# A nanobody against a cytidylyltransferase, side chain by side chain

Our target was 2-C-methyl-D-erythritol 4-phosphate cytidylyltransferase from Thermodesulfobacteriota, with this sequence: MGEYIPKQFLLLKEKPVLWHTLYAFQCSAAIDEILLVINPDWEQESNNIAKKFSKVKYVVFGGKTRQASVWAGLEAIEHTDIVLIHDGVRPFVSKNLIERVIKGVYKWEAVVPVLPVKETIKWVEGEIIKKTIPRHVLYSAQTPQGFKYLLLKEAYEEAQKQKRDFTDDASLLENRGTKVHVVSGESYNIKITTPEDLKWAQVILSCG

The starting nanobody was this: EVQLVESGGGLVQAGGSLRLSCVASGINVKYYLLAWYRQPPGNERDWVATIYLLQLLYADSVKGRFTVSRDNAKNTLYLQMNSLEPEDTATYYCWDFDNEIWGQGTLVTVSS

Backbone model:
């Protein structure tokens, strides 16, 4: 078995994917500080990348779940007005998208970028189509997801007391009855999850 | 206190081979993004090859002829250069991307 390389360390035009993601936030005037949540097993590699970016003020260890990792990050912040939660393997987030999310947080306090689902969605069990899901109300969520810091932190504290796990940050707020608004996402703001995504990422970087 | 020291350069006939070494101190080559660059006489430095974890990347001009590798026990980066051409004549540098440190360089001259 060859050695496993986490996706954030895969090379994209001679630099790790994580480097490109951090670079996008480092270059945005709207971002004051970056907190990086890392896997302890890859601490040295993560720190080597993080030290190249002056806005990275904190590096903290995450947990076994996405929710635990976000909580570790929120807990480490003493105070801030707005927090953006972003996937480390979405290297093509634009300055415009970051600003759109931040403006949305000032207006609505909780904002998620979304894209309308373009493909017909089928519910499949085994090898049989059960039904077609109406897609006109279906959107795919992206990051960065933006929130007033205290609003999100309070939602996380409640989730901890209730011992409940949620799939994303917006769903914690939805469970509390808090409205979460949407803004337009961007088709090039892909999450790198497969080898094919990396090939596509190379093409995107070549056009940029 | 990070240092990179290249060696192995010299004069070689076209079609020949050389192996360059870059001995690192102050870092562990296992964890660092390391690269070879070359500077032809009177020109800018050009990227040649990168090694990071299990990943190897090469410039189009050297693919199939050059191989980058490392020996973690000796903390050394290597560049095996085969089928050398006069256009490969350059000073070769190793580079530590993470700390932004260059070595002193080693001259390779390929005669026709």
């Amino acid at each position: 078995m060859g050695e496993y390389i986490p996706k954030q360390f895969l090379l994209l035009k001679e630099k790790p994917v994580l480097w490109h993601t951090l670079y996008a936030f480092q270059c945005s005037a709207a971002i004051d500080e970056i907190l990086l949540v890392i896997n302890p097993d890859w601490e040295q590699e993560s720190n080597n990348i993080a030290k190249k970016f002056s806005k990275v003020k904190y590096v903290v260890f995450g947990g076994k779940t996405r929710q635990a990792s976000v909580w570790a990050g929120l807990e480490a912040i003493e105070h801030t007005d707005i927090v953006l939660i972003h996937d480390g393997v979405r290297p093509f987030v634009s300055k415009n998208l970051i600003e759109r999310v931040i403006k949305g947080v000032y207006k609505w306090e909780a904002v998620v970028p979304v894209l309308p689902v373009k493909e017909t969605i089928k519910w499949v069990e085994g090898e049989i189509i059960k039904k077609t899901i109406p897609r006109h109300v279906l959107y795919s969520a992206q990051t960065p997801q933006g929130f007033k810091y205290l609003l999100l932190k309070e939602a996380y504290e409640e989730a901890q007391k209730q011992k409940r796990d949620f799939t994303d940050d917006a769903s914690l707020l939805e469970n509390r009855g808090t409205k979460v608004h949407v803004v337009s996402g961007e088709s090039y703001n892909i999450k790198i999850t497969t080898p094919e995504d990396l090939k596509w990422a190379q093409v995107i970087l070549s056009c940029g | 206190e990070v240092q990179l020291v290249e060696s192995g350069g010299g004069l070689v006939q076209a079609g020949g081979s050389l192996r360059l070494s870059c001995v690192a101190s102050g870092i562990n080559v296992k964890y660092y993004l390391l690269a070879w660059y070359r500077q032809p006489p009177g020109n800018e430095r050009d990227w040649v090859a990168t090694i990071y974890l299990l990943q190897l990347l090469y410039a189009d001009s050297v693919k199939g002829r050059f191989t980058v590798s490392r020996d973690n026990a000796k903390n050394t980066l290597y560049l095996q250069m085969n089928s050398l051409e006069p256009e490969d004549t350059a000073t070769y540098y190793c580079w530590d991307f993470d700390n932004e440190i260059w070595g002193q360089g080693t001259l390779v001259t390929v005669s026709s």

The site combined a largely loop-based region near the target's N-terminus, including Ile5, Leu11 and Pro16, with a polar helical face carrying Gln44, Glu45, Asn48, Lys51 and Lys52. The binder's CDR2 lay on the first region, where its Gln55 hydrogen-bonded to the backbone of target Phe9 and Leu11. CDR1 and CDR3 reached the helical face, and framework Trp47 rested against target Glu14.

Every structure and outcome here came from prediction, so the effects on binding are plausible estimates, not measurements. Residues are numbered sequentially along each chain, not by an antibody scheme. Each trial altered the binder and was compared with the best design up to that point, which we'll call the reference.

## Leu53Pro

Judged against the reference, Leu53Pro in CDR2 conferred greatly diminished predicted binding. The leucine had packed against target Ile5, Phe9 and Glu45, whereas the proline variant could not be placed on the target with confidence. Proline has less reach, lacks a backbone NH and restricts the backbone, so it may have both removed hydrophobic packing and distorted the loop. Leucine stayed.

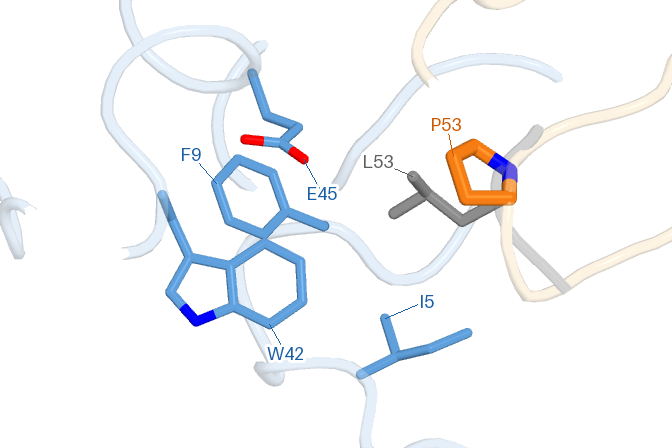
Leu53Pro, laid onto the reference pose, near target Ile5, Phe9, Trp42 and Glu45, with the old side chain gray, the new one orange and target residues blue. In every panel, a dashed line is a polar contact in that particular model; some don't hold up in repeat predictions, and the text doesn't count them.

## Tyr32Trp

The Tyr32Trp variant's affinity was estimated to be close to that of the reference. In CDR1, the tyrosine had leaned on target Asn48, and the larger tryptophan touched Gln44 as well. Apparently, spreading more aromatic surface over these polar amides brought little benefit. The replacement was not kept.

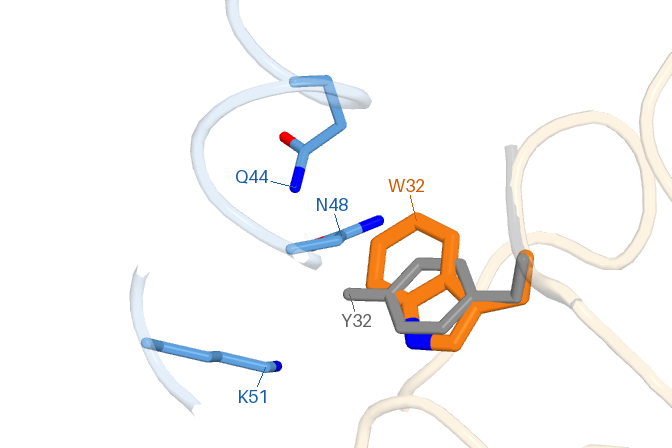
Tyr32Trp beside target Gln44, Asn48 and Lys51.

## Tyr32Asn + Tyr52Phe + Leu54Asn + Glu100Asp

With Tyr32Asn + Tyr52Phe + Leu54Asn + Glu100Asp, the binder was predicted to outperform the reference. In CDR1, Asn32 made a hydrogen bond to target Asn48 where tyrosine had simply packed, a natural pairing of amides. In CDR2, Phe52 kept the tyrosine's contacts with target Phe9, Leu11 and Pro16, a nonpolar patch with no obvious need for a hydroxyl.

The other replacements gave something up. Asn54 only grazed target Glu3 and Ile5, against which leucine had packed. In CDR3, the shorter Asp100 lost the glutamate's salt bridge to target Lys52 and found no lasting partner. Since the replacements came together, this trial could not credit any one of them. All four entered the new reference.

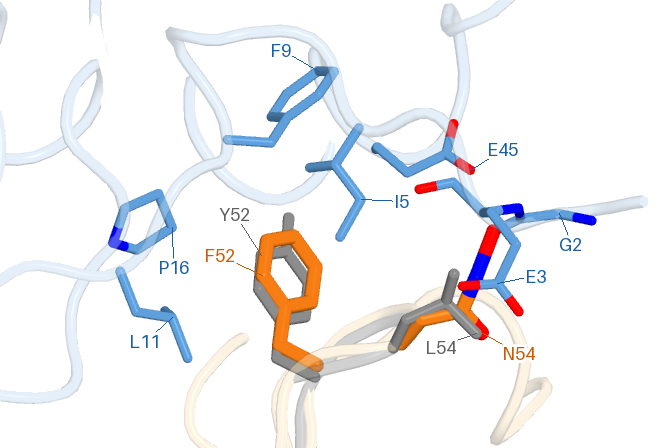
Tyr52Phe and Leu54Asn among target Glu3, Ile5, Phe9, Leu11, Pro16 and Glu45.

## Tyr31His

When Tyr31His was introduced in CDR1, the modelled complex was tighter. In the current reference, the tyrosine packed against target Gln44 and Glu45. Histidine preserved that packing and added a hydrogen bond to Glu45, while binder Phe52 also came into contact with that glutamate. A compact ring with an NH donor plausibly suited the spot because it could lie against the helix and engage the carboxylate at once. His31 was carried forward.

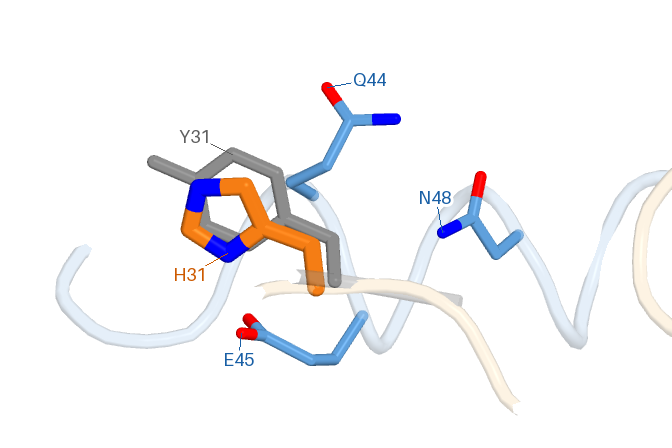
Tyr31His beside target Gln44, Glu45 and Asn48.

## Leu33Arg

Leu33Arg rendered the binder far less sticky toward the target in the prediction. This CDR1 leucine had rested on target Pro16, and with arginine no reliable binding arrangement emerged. The likely difficulty was putting a long, charged side chain against a nonpolar ring, which offers nothing to compensate for burying a charge. We kept Leu33.

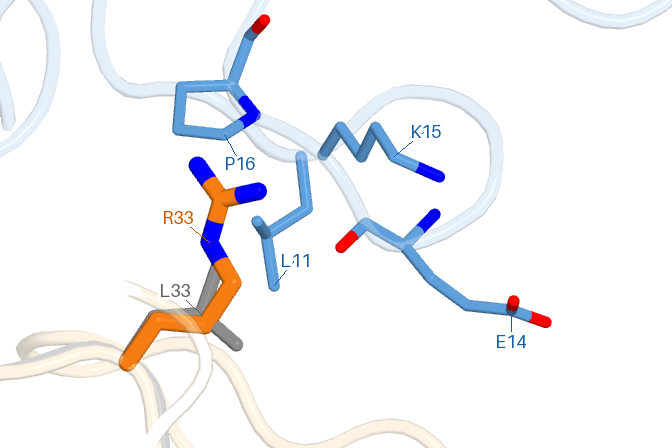
Leu33Arg, laid onto the reference pose, near target Leu11, Glu14, Lys15 and Pro16.

## Phe97Glu

Relative to the reference, Phe97Glu in CDR3 reduced computed binding. The phenylalanine had packed against target Lys15, Trp19 and Lys52, and its backbone had hydrogen-bonded to Lys52. Glutamate traded all of that for a salt bridge to Lys15. An acid looks attractive near lysines, but lysine also has a hydrocarbon stem, and those stems together with Trp19 seemed better served by an aromatic ring. Phe97 remained.

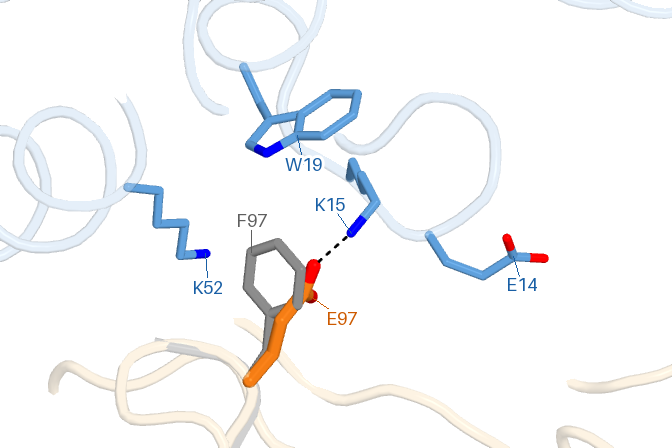
Phe97Glu among target Glu14, Lys15, Trp19 and Lys52.

## His31Leu

The affinity of the His31Leu variant was estimated to be much lower than that of the reference. Leucine still touched target Gln44, but it had no way to hydrogen-bond to Glu45 and no longer packed there either.

The losses spread further: binder Asn32 lost its hydrogen bond to target Asn48, binder Phe52 left target Glu45, and binder Leu57 left target Glu14. This suggested that the histidine helped seat the wider interface, and it was retained.

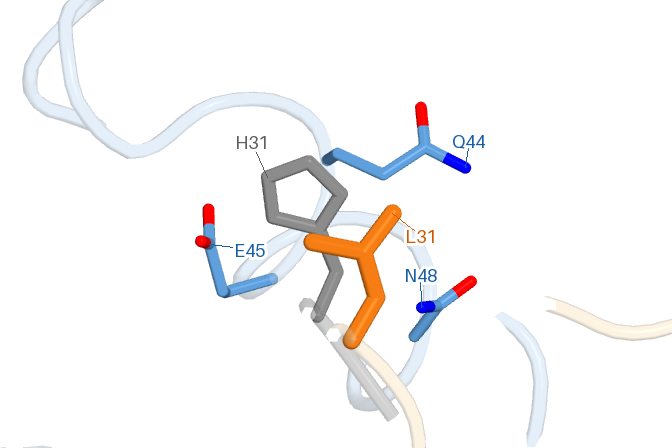
His31Leu beside target Gln44, Glu45 and Asn48.

## Leu57Ile

With Leu57Ile in CDR2, the binder was expected to perform like the reference. Both side chains packed against target Leu11 and Glu14. They match in size and hydrophobicity, and this part of the site appeared indifferent to where the chain branched. The reference kept its leucine.

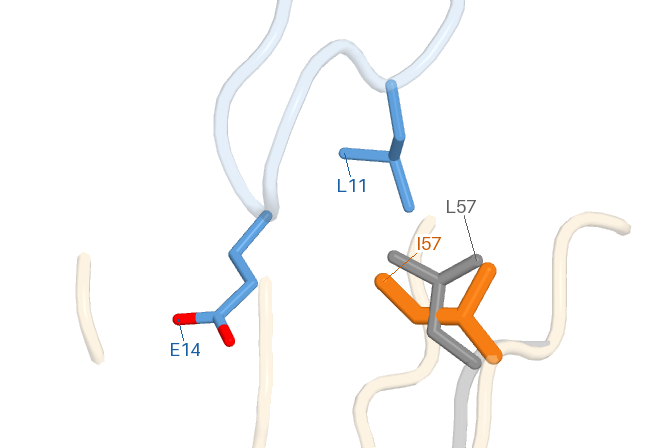
Leu57Ile against target Leu11 and Glu14.

## His31Gln

When His31Gln was introduced, the predicted complex was much weaker. Glutamine can donate hydrogen bonds and often stands in for histidine, yet here it packed only against target Gln44 and lost hold of Glu45. As with leucine, the contacts of binder Phe52 with target Glu45 and binder Leu57 with target Glu14 disappeared. A new hydrogen bond from binder Asp98 to target Asn48 did not make up the difference.

Polarity alone was evidently insufficient, perhaps because a flexible amide positions its donor less firmly than a ring does. Histidine stayed.

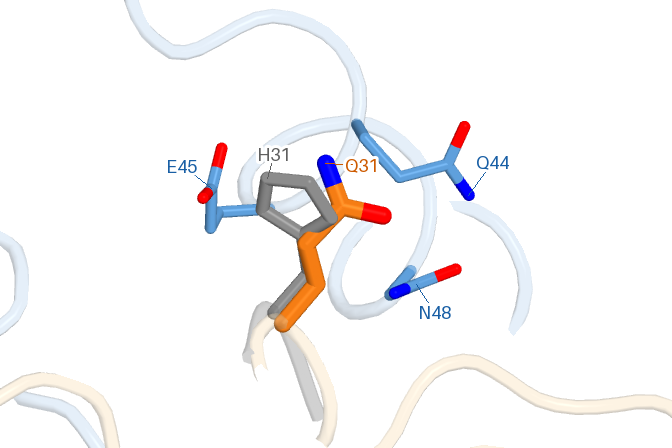
His31Gln beside target Gln44, Glu45 and Asn48.

## Asn54Ser

Asn54Ser left the binder about as sticky as the reference in the model. By this stage, Asn54 was hydrogen-bonding to the backbone of target Glu3 and packing against Ile5, whereas serine merely packed against Glu3. That the lost bond mattered so little suggested a forgiving position, possibly because the target's N-terminal end is exposed and mobile. Serine was not adopted.

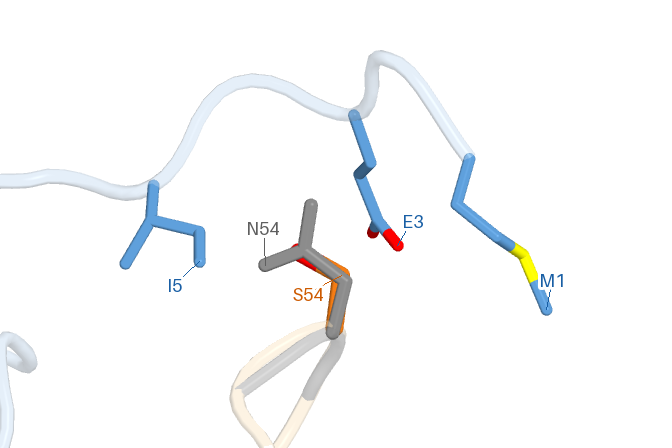
Asn54Ser near target Met1, Glu3 and Ile5.

## His31Arg

Judged against the reference, His31Arg conferred diminished predicted binding. Arginine packed against target Gln44, hydrogen-bonded to it, and formed a salt bridge with Glu45 in place of histidine's packing and hydrogen bond. Elsewhere, binder Asp98 gained a hydrogen bond to target Asn48, but binder Asn32 lost its own, and binder Leu53 lost contact with target Glu45.

Engaging Glu45 may explain why the setback was milder than with leucine or glutamine. Still, the long side chain seemed to unsettle its neighbors, and His31 was kept.

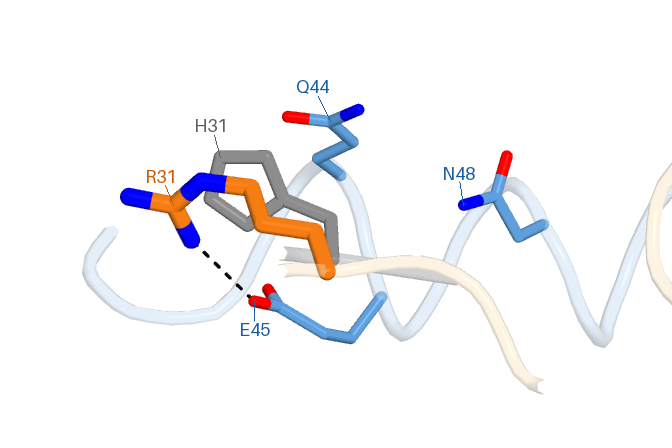
His31Arg beside target Gln44, Glu45 and Asn48.

## Asp98Ser

The Asp98Ser variant's affinity was estimated to be higher than that of the reference. At this CDR3 position, aspartate and serine both packed against target Asn48, so the contacts did not explain the gain. One possibility is that a small, neutral side chain was cheaper to strip of water than a carboxylate with no salt bridge to the target. Ser98 became part of the reference.

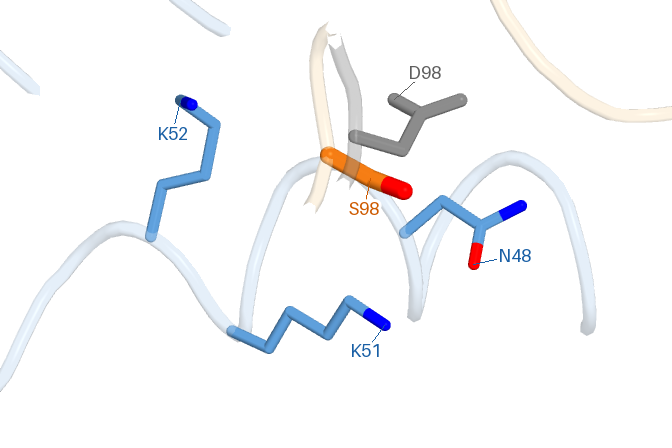
Asp98Ser near target Asn48, Lys51 and Lys52.

## Asn32Tyr

With Asn32Tyr, which restored the starting residue, the binder was predicted to underperform the reference. Tyrosine kept a hydrogen bond to target Asn48 and added packing against it, while binder Ser98 gained a hydrogen bond to that target residue's backbone. The contacts alone would have suggested the opposite result.

This trial did isolate one of the earlier combined replacements: in the current background, asparagine was preferred to tyrosine, perhaps because it fitted the polar surface with less bulk. Asn32 stayed.

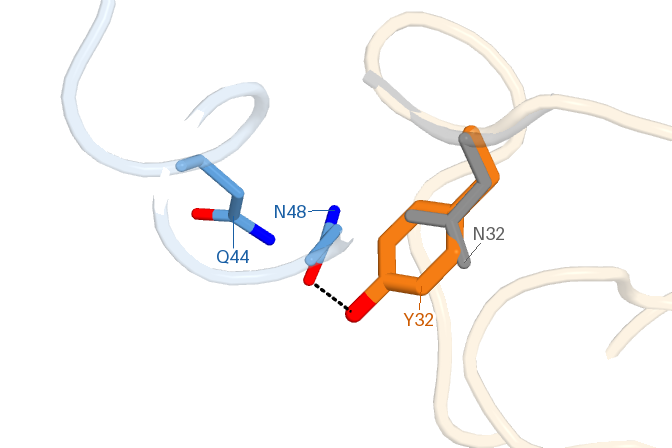
Asn32Tyr beside target Gln44 and Asn48.

## His31Gly + Leu33Phe + Leu53Tyr + Phe97Tyr

When His31Gly + Leu33Phe + Leu53Tyr + Phe97Tyr were introduced together, the complex was predicted to be far weaker, and its arrangement became uncertain. Glycine removed the ring that had engaged target Gln44 and Glu45. Bulkier aromatics replaced binder Leu33, which had sat on target Pro16, and binder Leu53, by now nestled among target Ile5, Phe9, Trp42 and Glu45. Tyr97 added a hydroxyl to the ring that had lain against target Lys15, Trp19 and Lys52.

Lost anchoring and crowding were both plausible causes, but no single replacement could be blamed. None was carried forward.

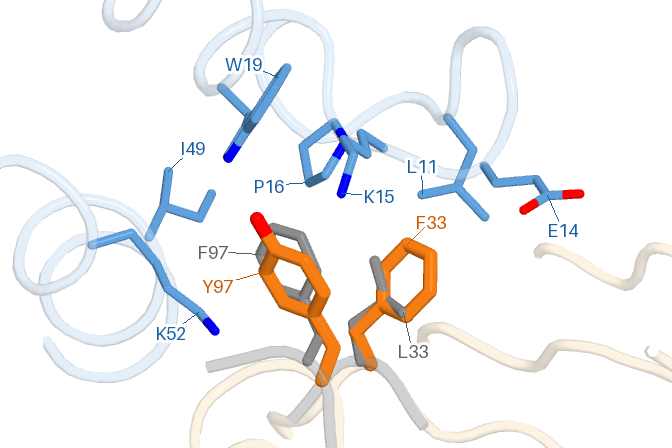
Phe97Tyr and Leu33Phe near target Leu11, Lys15, Pro16, Trp19, Ile49 and Lys52.

## Phe52Ile

Phe52Ile made the modelled binder much less sticky toward the target. The CDR2 phenylalanine had spanned target Phe9, Leu11, Pro16 and Glu45, while isoleucine reached only Leu11. Both tyrosine and phenylalanine had covered the nonpolar patch, so it probably called for the breadth of a flat ring as well as hydrophobicity. Phe52 was retained.

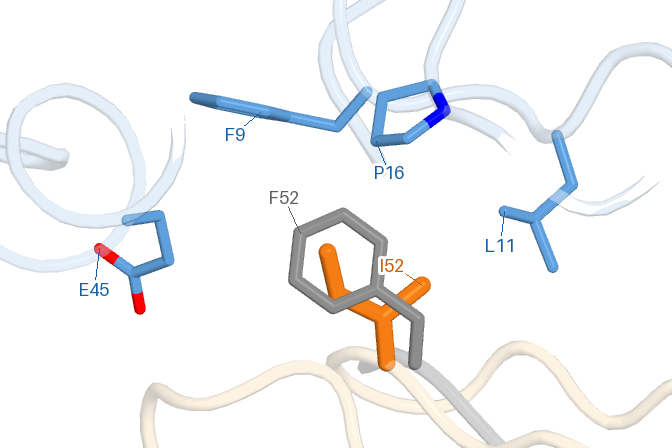
Phe52Ile among target Phe9, Leu11, Pro16 and Glu45.

## Ser98Glu

Compared with the reference, Ser98Glu lowered predicted binding. Glutamate packed against target Asn48, as serine had, and formed no salt bridge with the nearby target lysines. Again the contacts gave no clear reason, but both acids had now trailed serine, consistent with a cost for unpaired negative charge here. Serine stayed.

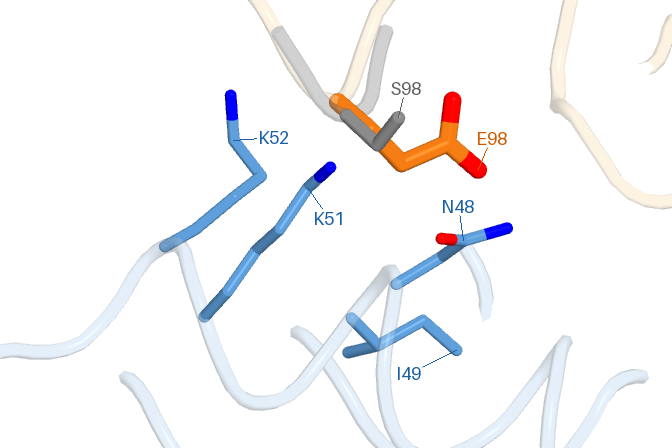
Ser98Glu near target Asn48, Ile49, Lys51 and Lys52.

## The resulting design and its site

The best design overall was the reference established by Asp98Ser: EVQLVESGGGLVQAGGSLRLSCVASGINVKHNLLAWYRQPPGNERDWVATIFLNQLLYADSVKGRFTVSRDNAKNTLYLQMNSLEPEDTATYYCWDFSNDIWGQGTLVTVSS

It carried Tyr31His + Tyr32Asn + Tyr52Phe + Leu54Asn + Asp98Ser + Glu100Asp. Its predicted binding was far better than that of the starting nanobody, and its interface was modelled with confidence.

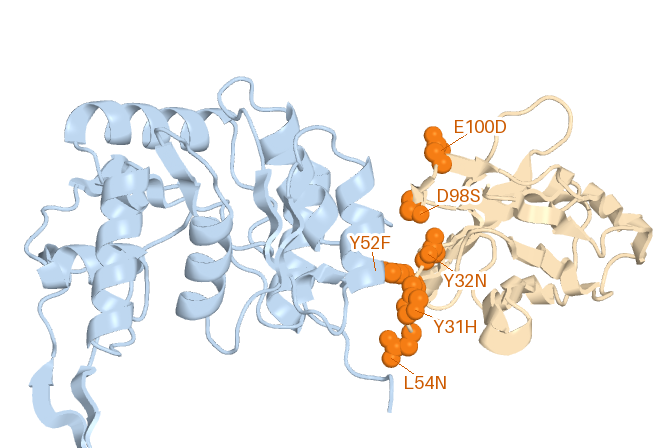
The whole final complex, with the target pale blue, the binder pale orange and the side chains that differ from the start shown as orange spheres.

So what did this target want? On its nonpolar surfaces, the predictions favored an aromatic ring at binder position 52 over target Phe9, Leu11 and Pro16, flanked by binder Leu33 on Pro16 and binder Leu53 against Ile5, Phe9 and Trp42. They also favored binder Phe97 against target Trp19 and the neighboring lysines.

On the polar helix, they favored compact side chains: binder His31 packing on and hydrogen-bonding to target Glu45, with binder Asn32 and Ser98 at target Asn48. Binder positions 54 and 57 tolerated the conservative replacements tried. Binder Trp47, Gln55 and Asn99, the last bonded to target Lys51, also held contacts in the final model but were never varied.

The predictions argued against proline at binder position 53, arginine at 33, isoleucine at 52, acids at 97 or 98, and every alternative tried for His31. Above all, they favored close-fitting shape, and a new salt bridge did not repay the loss of a well-seated ring at either position 31 or position 97.